The target is the DUF4139 domain-containing protein of Sorangium cellulosum.

Target sequence: MRVRRTVDEEQETAAITGSRKIRRRVKLSLSNLSRLAKRVLVTERIPVSEVAEVEVALGEAPGWTLDEKDGFLRGRVELPPRGVKTMAFTYELRAGASVVLPF

Starting minibinder sequence: SYEKVAEKILKKYGLDIKNFSFIIVEDEDDDDDDVVFILADESKKEPIIMITFSFNGGGGSTKVEKNSNFPNQEELIKDLKEELLKEFKKLQ

The two are predicted to dock like this:
């Protein structure tokens, strides 16, 4: 099985406060290299902020379930023999103007 | 768990798993023993790495993508691979 992960990022800066909003879209490309169909569980934890000046919020996550106890996103997909499927979700960071992002 | 193993190893090298994305991709079929781990630093600053481990019934491989030279990187990758592989085998 082959997994490719890419992240696209867009940033907005508020003109008056200088506050930043960073939107990240995570894409996973899952390739079944075998001749057998596969049932796949994907588990992903996005970075967690421990500083009040940096907030992290989940955005669109079709096909994903957030487990609030551990903060993991889980999604299931079936891969046909030699097939490729994609999964995607978004999350957002909100930070003050002068804050150094830990992630 | 895989997350606790990864956390322990990262902490040994002064890194906090909370600053990373940690991805586990598991084949749930009983006759196909296949897993992929990805540990990714979402920061655009140096040192930024994306580490991929792929394990199956025959062993594992490691791929490191889109990084600069990271101090102790080879040791970190080796330790992560060994401990994740041990945990993978225990859960089988």
């Amino acid at each position: 099985m082959r997994v490719r992960r890419t992240v696209d990022e867009e940033q907005e800066t508020a003109a008056i406060t200088g506050s930043r909003k960073i939107r990240r879209r995570v894409k996973l490309s899952l390739s079944n290299l075998s001749r057998l169909a596969k049932r796949v569980l994907v588990t992903e934890r996005i970075p967690v902020s421990e500083v009040a000046e940096v907030e992290v919020a989940l955005g669109e996550a079709p096909g994903w379930t957030l487990d609030e106890k551990d903060g993991f996103l889980r999604g299931r997909v079936e891969l046909p023999p030699r097939g490729v499927k994609t999964m995607a979700f978004t999350y957002e960071l909100r930070a003050g103007a002068s804050v150094v992002l830990p992630f | 768990s895989y997350e606790k193993v990864a956390e322990k190893i990262l902490k040994k090298y002064g890194l906090d798993i909370k600053n990373f994305s940690f991805i586990i991709v598991e084949d749930e079929d009983d006759d196909d023993d296949d897993v992929v781990f990805i540990l990714a630093d979402e920061s655009k600053k140096e040192p930024i790495i994306m580490i991929t481990f792929s394990f199956n019934g025959g062993g594992g491989s490691t791929k490191v993508e889109k990084n600069s030279n990271f101090p102790n990187q080879e040791e970190l990758i080796k330790d992560l691979k060994e401990e994740l592989l041990k945990e993978f085998k225990k859960l089988q």

All structures and changes in binding described here are computed predictions, not measurements.

## Trial 1: F22Y, D27A, E42D

The binder is changed by F22Y, D27A and E42D, and predicted binding improves. On the binder's first strand, Y22 keeps its backbone hydrogen bond to target R45 and adds packing against R45 and F72, while A27 exchanges a salt bridge with target K38 for contact with M1. In a binder loop, the shorter D42 still pairs with target R5, no longer crowds the like-charged E44, and reaches V7, R24 and Y91. No single mutation can be credited, and all three enter the working design.

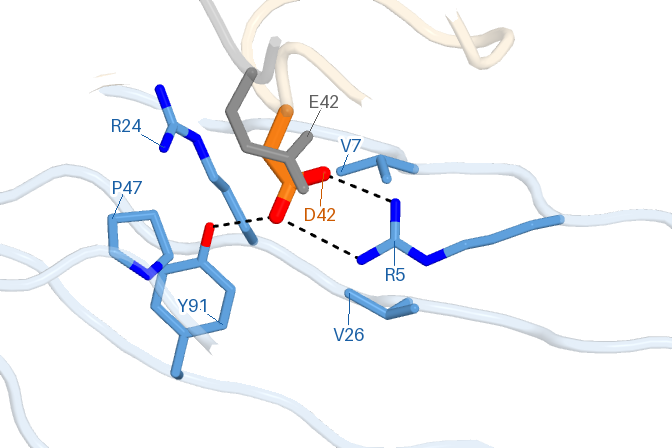
E42D, with the old side chain in gray, the new one in orange, and target residues including R5, R24 and Y91 in blue. Here and below, any dashes link polar atoms that lie close in one sampled model; the text follows the consensus of the predictions, so the two can differ.

## Trial 2: A27D, D42H, N56D

For A27D, D42H and N56D, the computed verdict is a loss. Binder D27 recovers the salt bridge to target K38, but H42 gives up target R5, R24 and Y91 to lie against I46, P47 and F103. Binder loop position 56 makes no lasting contact in either form. Removing the acid beside target R5 is a plausible cost, and the mutations are discarded.

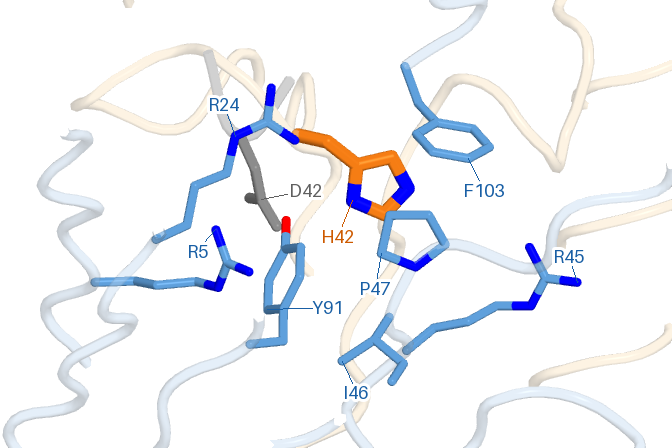
D42H among target R5, I46, P47 and F103.

## Trial 3: E26R, D31S, K44F

Given E26R, D31S and K44F, the variant is expected to fall far short of the working design in binding. Binder R26 preserves the backbone bond to target L41, whereas S31 loses target L36. Binder loop residue 44, which only grazed target V7 as lysine, rests on R45, I46, P47 and F103 as phenylalanine. The binder shifts, and its first helix loses salt bridges to target R74 and R45, so the new packing may come at the expense of the wider fit.

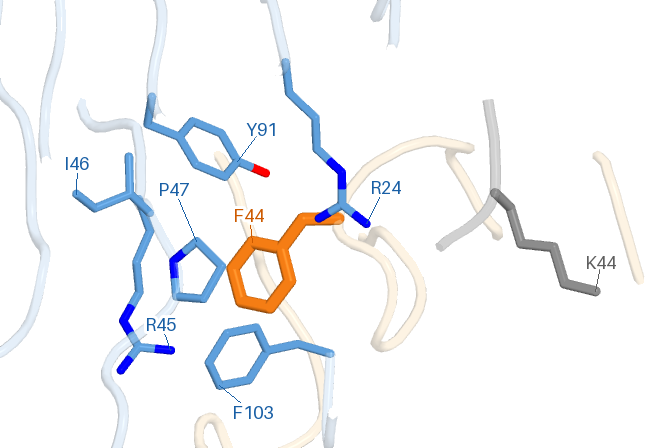
K44F near target R45, I46, P47 and F103, with the old binder superposed on the new pose.

## Trial 4: E3K, Y22T, I23A

Relative to the working design, E3K, Y22T and I23A leave the modelled interaction about as strong, and they are not retained. On the binder's helix, K3 loses the bridge to target R74 and sits near the like-charged R45. Binder T22 keeps only its backbone bond, and A23 touches target E44 but no longer R5. New contacts, including a backbone bond from binder K18 to target V48, may offset these losses.

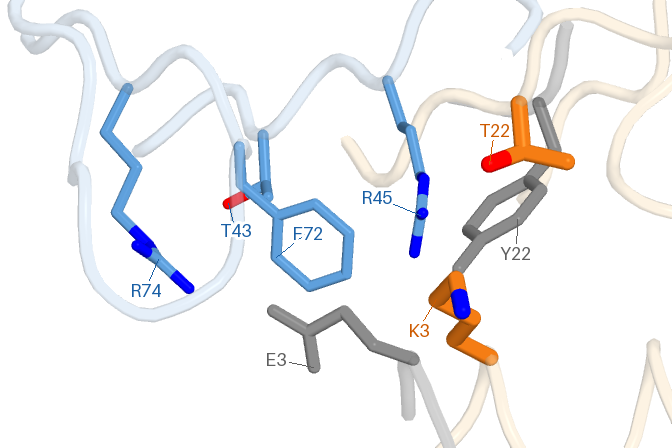
Y22T and E3K beside target T43, R45, F72 and R74.

## Trial 5: I17S, Y22H, D42E

With I17S, Y22H and D42E in place, the binder is predicted to bind much as before. Its loop residue S17 loses isoleucine's packing against target R45 and V48, while the ring of H22 reproduces tyrosine's contacts. Binder E42 holds target R5, R24 and Y91, although it again approaches E44. Either acid thus seems workable at position 42 in this setting. The working design is unchanged.

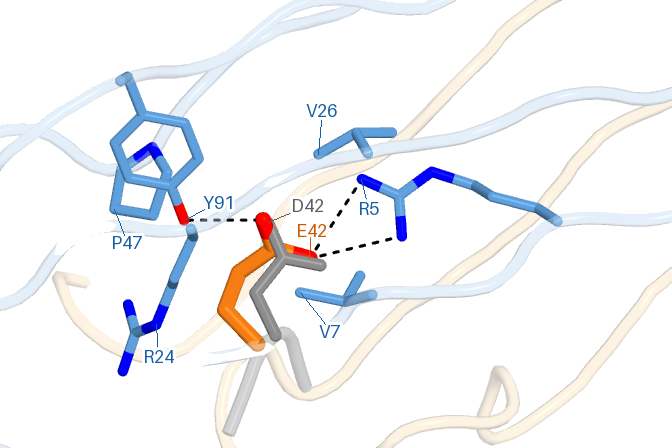
D42E beside target R5, R24, P47 and Y91.

## Trial 6: I23W, D42Y, P47D

The net result of I23W, D42Y and P47D is much poorer predicted binding. Beforehand, binder I23 lies against target R5 and E44, D42 pairs with that arginine, and binder P47 brushes it. The variant cannot be placed reliably on the target, so its contacts are unknown. Two large aromatic groups may overcrowd the surroundings of target R5, but this is conjecture.

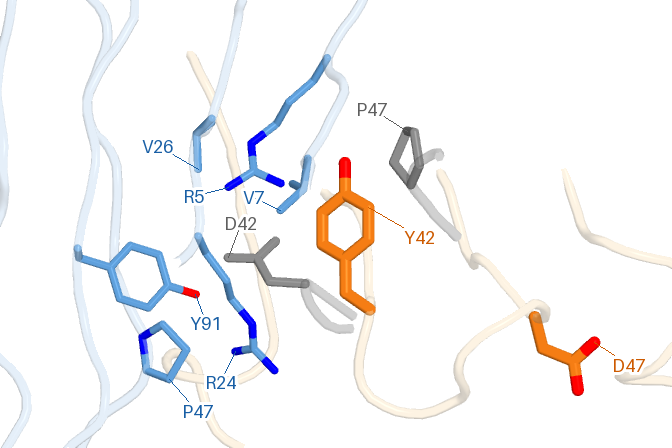
D42Y and P47D near target R5, R24 and Y91, with the variant superposed on the earlier pose.

## Trial 7: A27T, D42E, M50E

The binder receives A27T, D42E and M50E, and predicted binding is impaired. Its residue 27 moves from target M1 to K38. Binder E42 retains the bridge to target R5 but nears E44 and, unlike in trial 5, loses Y91. On the binder's third strand, E50 scarcely reaches target V3, a nonpolar side chain against which methionine packed. Since D42E also occurs in a neutral variant, its companions may matter more here.

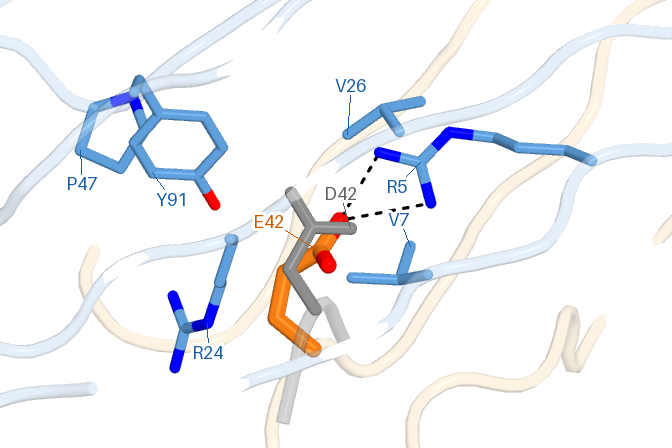
D42E with target R5, V7, R24 and Y91.

## Trial 8: E3Q, F20L, E46P

The prediction for E3Q, F20L and E46P is a loss of affinity. Binder Q3 reduces the salt bridge with target R74 to a hydrogen bond, and P46, in a loop, abolishes the bridge to target R4. Binder L20 gains a backbone hydrogen bond to target R45, which phenylalanine only skimmed. The removal of two acids facing arginines may outweigh that gain.

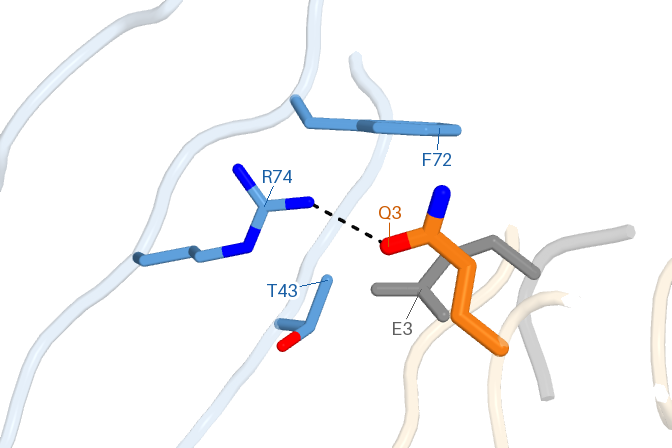
E3Q beside target T43, F72 and R74.

## Trial 9: E3D, E7Y, E26A

Given E3D, E7Y and E26A, the variant is expected to bind less well than the working design. Binder D3 preserves glutamate's contacts, and A26 keeps the backbone bond to target L41. The clearest local change is on the binder's helix, where uncharged Y7 cannot form the salt bridge to target R45. Binder E28 also loses its bridge to target R39. Both bridges disappear in the neutral trial 4 as well, so they are at most a partial explanation.

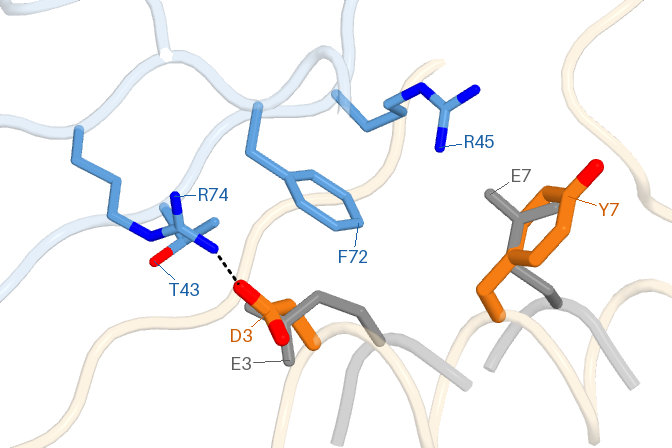
E3D and E7Y beside target T43, R45, F72 and R74.

## Trial 10: Y22K, I24T, A27M

Relative to the working design, Y22K, I24T and A27M weaken the modelled interaction. Binder K22 and T24 lose their backbone bonds to target R45 and T43, respectively, and M27 contacts target K38 instead of M1. Those bonds pair the binder's first strand with a target strand, so loosened pairing is a likely cause. Side-chain changes can thus disturb bonds made entirely by the main chain.

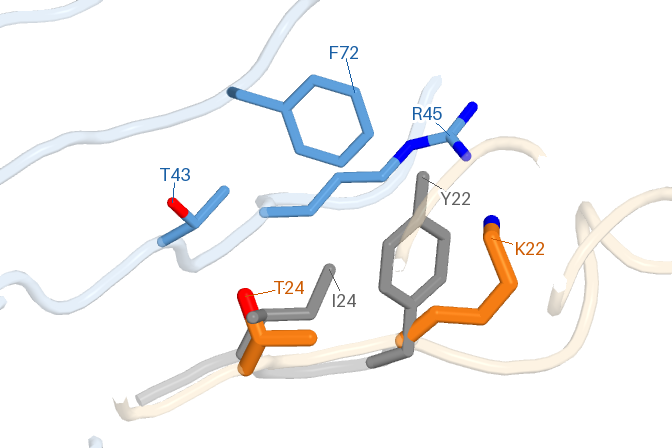
Y22K and I24T opposite target T43, R45 and F72.

## Trial 11: E7D, K18L, I23S

Once E7D, K18L and I23S are introduced, the binder is predicted to bind more tightly. Its D7 maintains the bridge to target R45, and loop residue 18 leaves target E50 for F103, a natural partner for leucine. Binder S23 replaces nonpolar packing with hydrogen bonds to target R5 and E44, suggesting that a small hydroxyl group suits this charged pair.

Elsewhere, binder N19 and S21 gain hydrogen bonds to target R24 and R5, respectively, and binder K45 pairs with target D8. The contributions cannot be separated, and all three mutations join the working design.

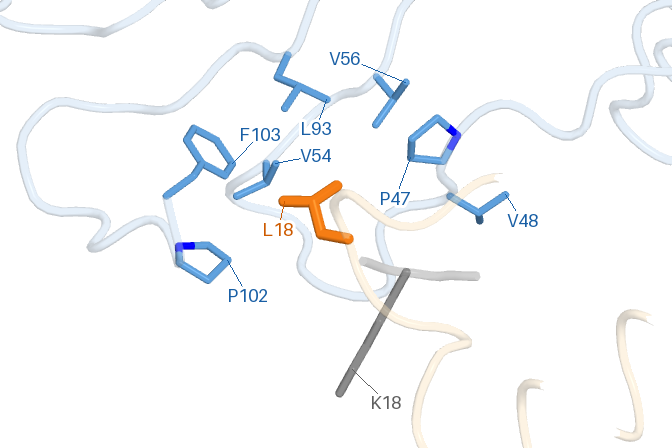
K18L among target V48, L93, P102 and F103.

## Trial 12: S23N, I24W, A27E

Taken together, S23N, I24W and A27E give far poorer predicted binding. Binder N23 bonds to target E44 but not R5, and E27 adds a bridge to target K38. Binder W24 keeps its backbone bond and spreads over target T43 and F72, while binder E3 loses target T43 and R74. The bulky indole may intrude on the helix's footing, although the contacts do not readily explain so large a decline.

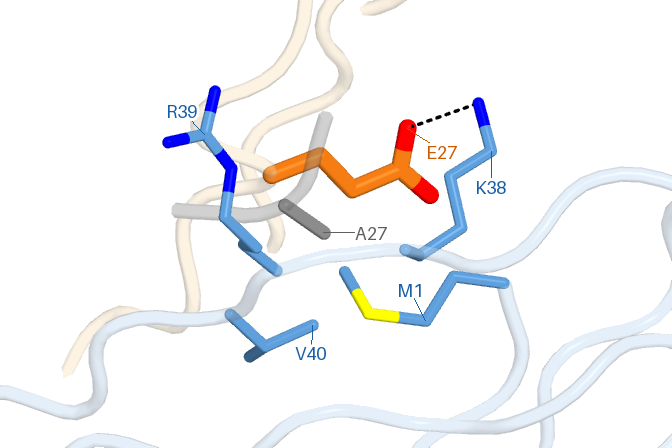
A27E beside target M1, K38, R39 and V40.

## Trial 13: S23T, D42Q, E46W

Changing the binder by S23T, D42Q and E46W impairs computed binding. Its T23 retains serine's hydrogen bonds and adds contact with target L28. Binder Q42 still bonds to target R24 and Y91 but loses the bridge to R5, and W46 trades the bridge to target R4 for packing against R4 and T6. Neutralizing the loop's acids therefore seems the likelier cause.

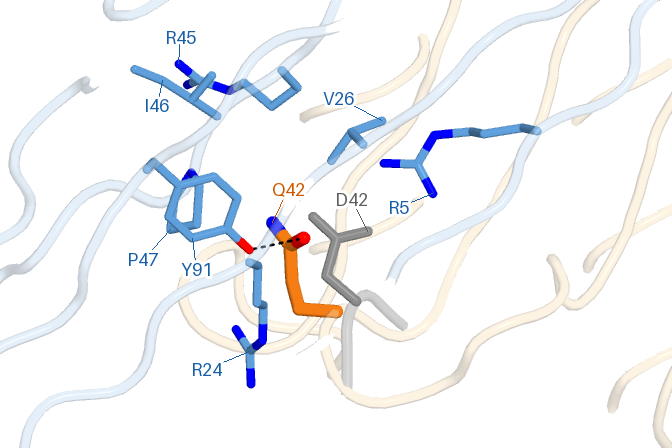
D42Q among target R5, R24, P47 and Y91.

## Trial 14: D7N, S23E, P47V

For D7N, S23E and P47V, the predicted verdict is a loss. Binder N7 forfeits the bridge to target R45, while V47 makes fuller contact with target R5 than proline did. Binder E23 pairs with that arginine but also brings its charge close to target E44. An acid may suit only half of this mixed-charge site, whereas serine bonds to both halves.

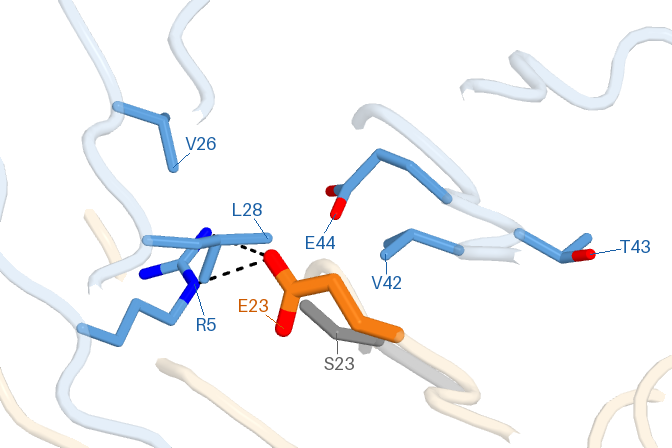
S23E among target R5, L28, V42 and E44.

## Trial 15: F20V, K44F, E46Y

With F20V, K44F and E46Y, the variant is expected to trail the working design in affinity. Binder positions 20 and 44 make only glancing contact before and after, so F44 does not repeat its packing from trial 3. Binder Y46 loses the bridge to target R4 and finds no stable replacement, which again suggests value in an acid there.

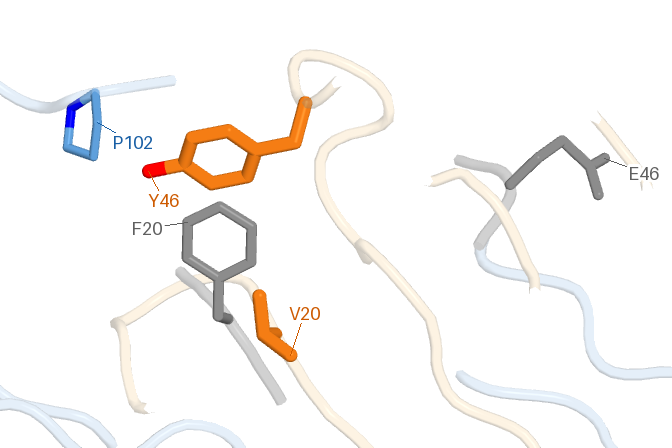
E46Y and F20V with target P102, the old binder being superposed on the new pose.

## Trial 16: N19Y, S23I, V25I

Compared with the working design, N19Y, S23I and V25I make the predicted interaction weaker. Binder Y19 stays against target F103 but loses the hydrogen bond to R24, and I23 cannot bond to target R5 and E44 as serine does. Binder I25 keeps target M1 but exchanges V3 and V42 for V40. The binder also shifts, so both lost hydrogen bonds and altered packing may contribute.

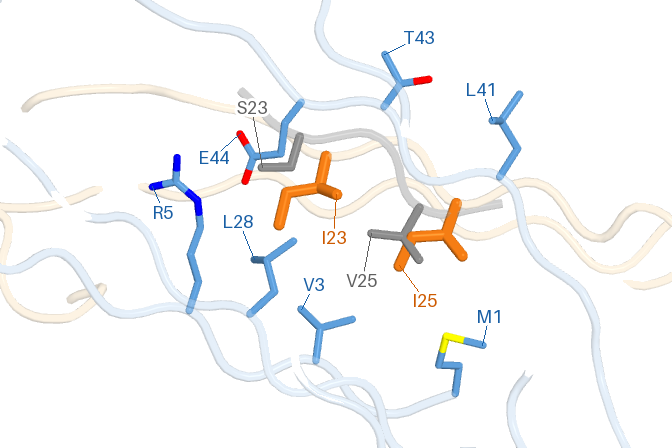
V25I and S23I near target M1, V3, R5 and E44.

## Trial 17: I24N, E26S, K45R

Carrying I24N, E26S and K45R, the binder is predicted to bind far more loosely. Its N24 and S26 keep their backbone bonds to target T43 and L41. Binder residue 45, however, loses its packing against target T6, its backbone bond to V7 and its bridge to D8. Conserving charge does not preserve this loop contact here, although the more polar strand residue at position 24 could also contribute.

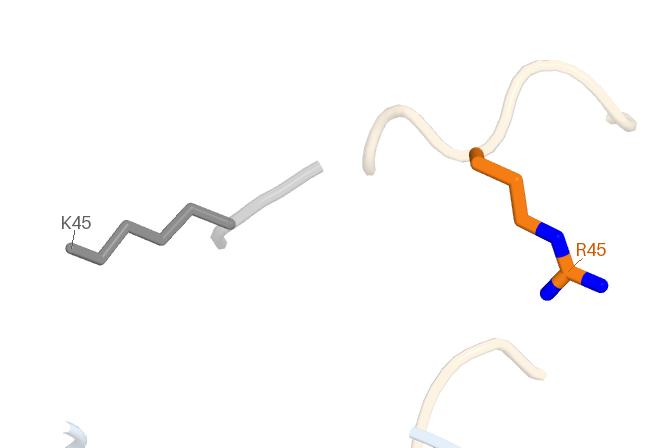
K45R, with the old binder superposed on the new pose and no target residue near enough to draw.

## Trial 18: Y22D, S23L, K45W

The overall effect of Y22D, S23L and K45W is poorer predicted binding. Binder D22 gains a bridge to target R45 but loses F72, and L23 rests against target E44 without serine's hydrogen bonds. Binder W45 merely leans on target V7, and its neighbour E46 loses target R4. One new charge pair apparently fails to replace the lost polar contacts.

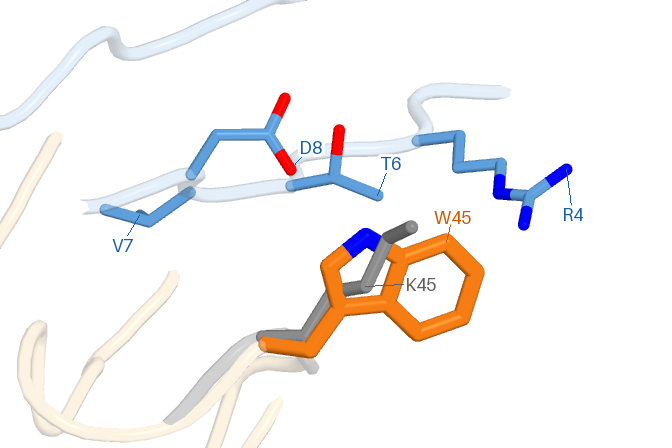
K45W beside target R4, T6, V7 and D8.

## Trial 19: E3Y, S21Q, S43Q

The binder is altered by E3Y, S21Q and S43Q, and predicted binding declines. Its Y3 keeps target F72 but loses T43 and R74, while the longer Q21 moves its hydrogen bond from target R5 to R45. Binder loop position 43 remains peripheral. The rearranged polar contacts may be responsible, though no single mutation is isolated.

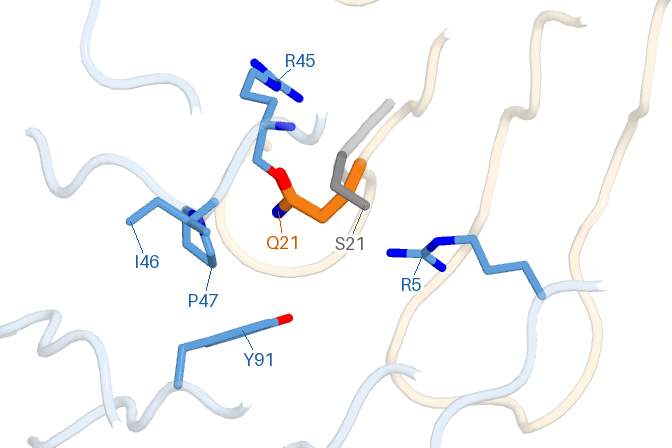
S21Q among target R5, R45 and P47.

## The resulting design and the target's preferences

The best design is that of trial 11. It carries E7D, K18L, F22Y, I23S, D27A and E42D, has a confidently modelled interface, and is predicted to bind far better than the starting design.

Final sequence: SYEKVADKILKKYGLDILNFSYSIVEAEDDDDDDVVFILADDSKKEPIIMITFSFNGGGGSTKVEKNSNFPNQEELIKDLKEELLKEFKKLQ

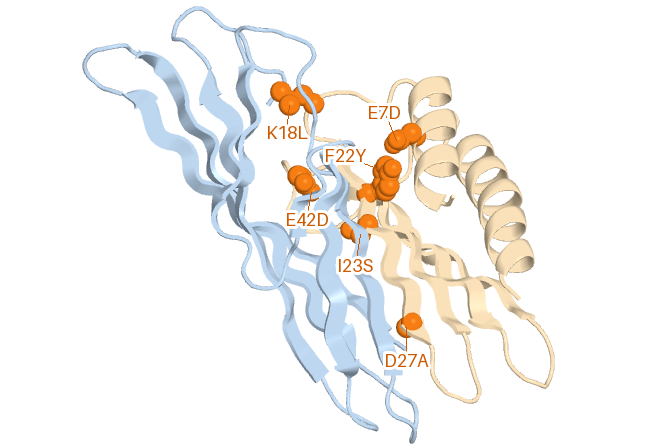
The final complex, with the target in pale blue, the binder in pale orange, and side chains that differ from the start as orange spheres.

The predictions favor a binder strand whose positions 22, 24, 26 and 28 pair through the backbone with target R45, T43, L41 and R39. Nonpolar contacts accompany this pairing: binder Y22 meets target F72, binder V25, V36 and I38 cover target V3, a small A27 touches target M1, and L18 meets target F103. Small polar side chains are favored at binder positions 21 and 23, beside target R5, and asparagine at 19 reaches target R24.

The target's basic residues appear to prefer acids, with binder positions 3, 7, 28, 42 and 46 facing R74, R45, R39, R5 and R4, respectively, although the first three bridges can be lost in a neutral variant. Binder D29 and D34 pair with target K38, and binder K45 holds its loop against target T6, V7 and D8.

Because mutations are always combined, preferences at single positions remain inferences. Within that limit, the predictions favor keeping binder I24, E26, A27 and K45, and avoiding large or acidic residues at 23, charged residues at 22, and the removal of the acids at 42 and 46.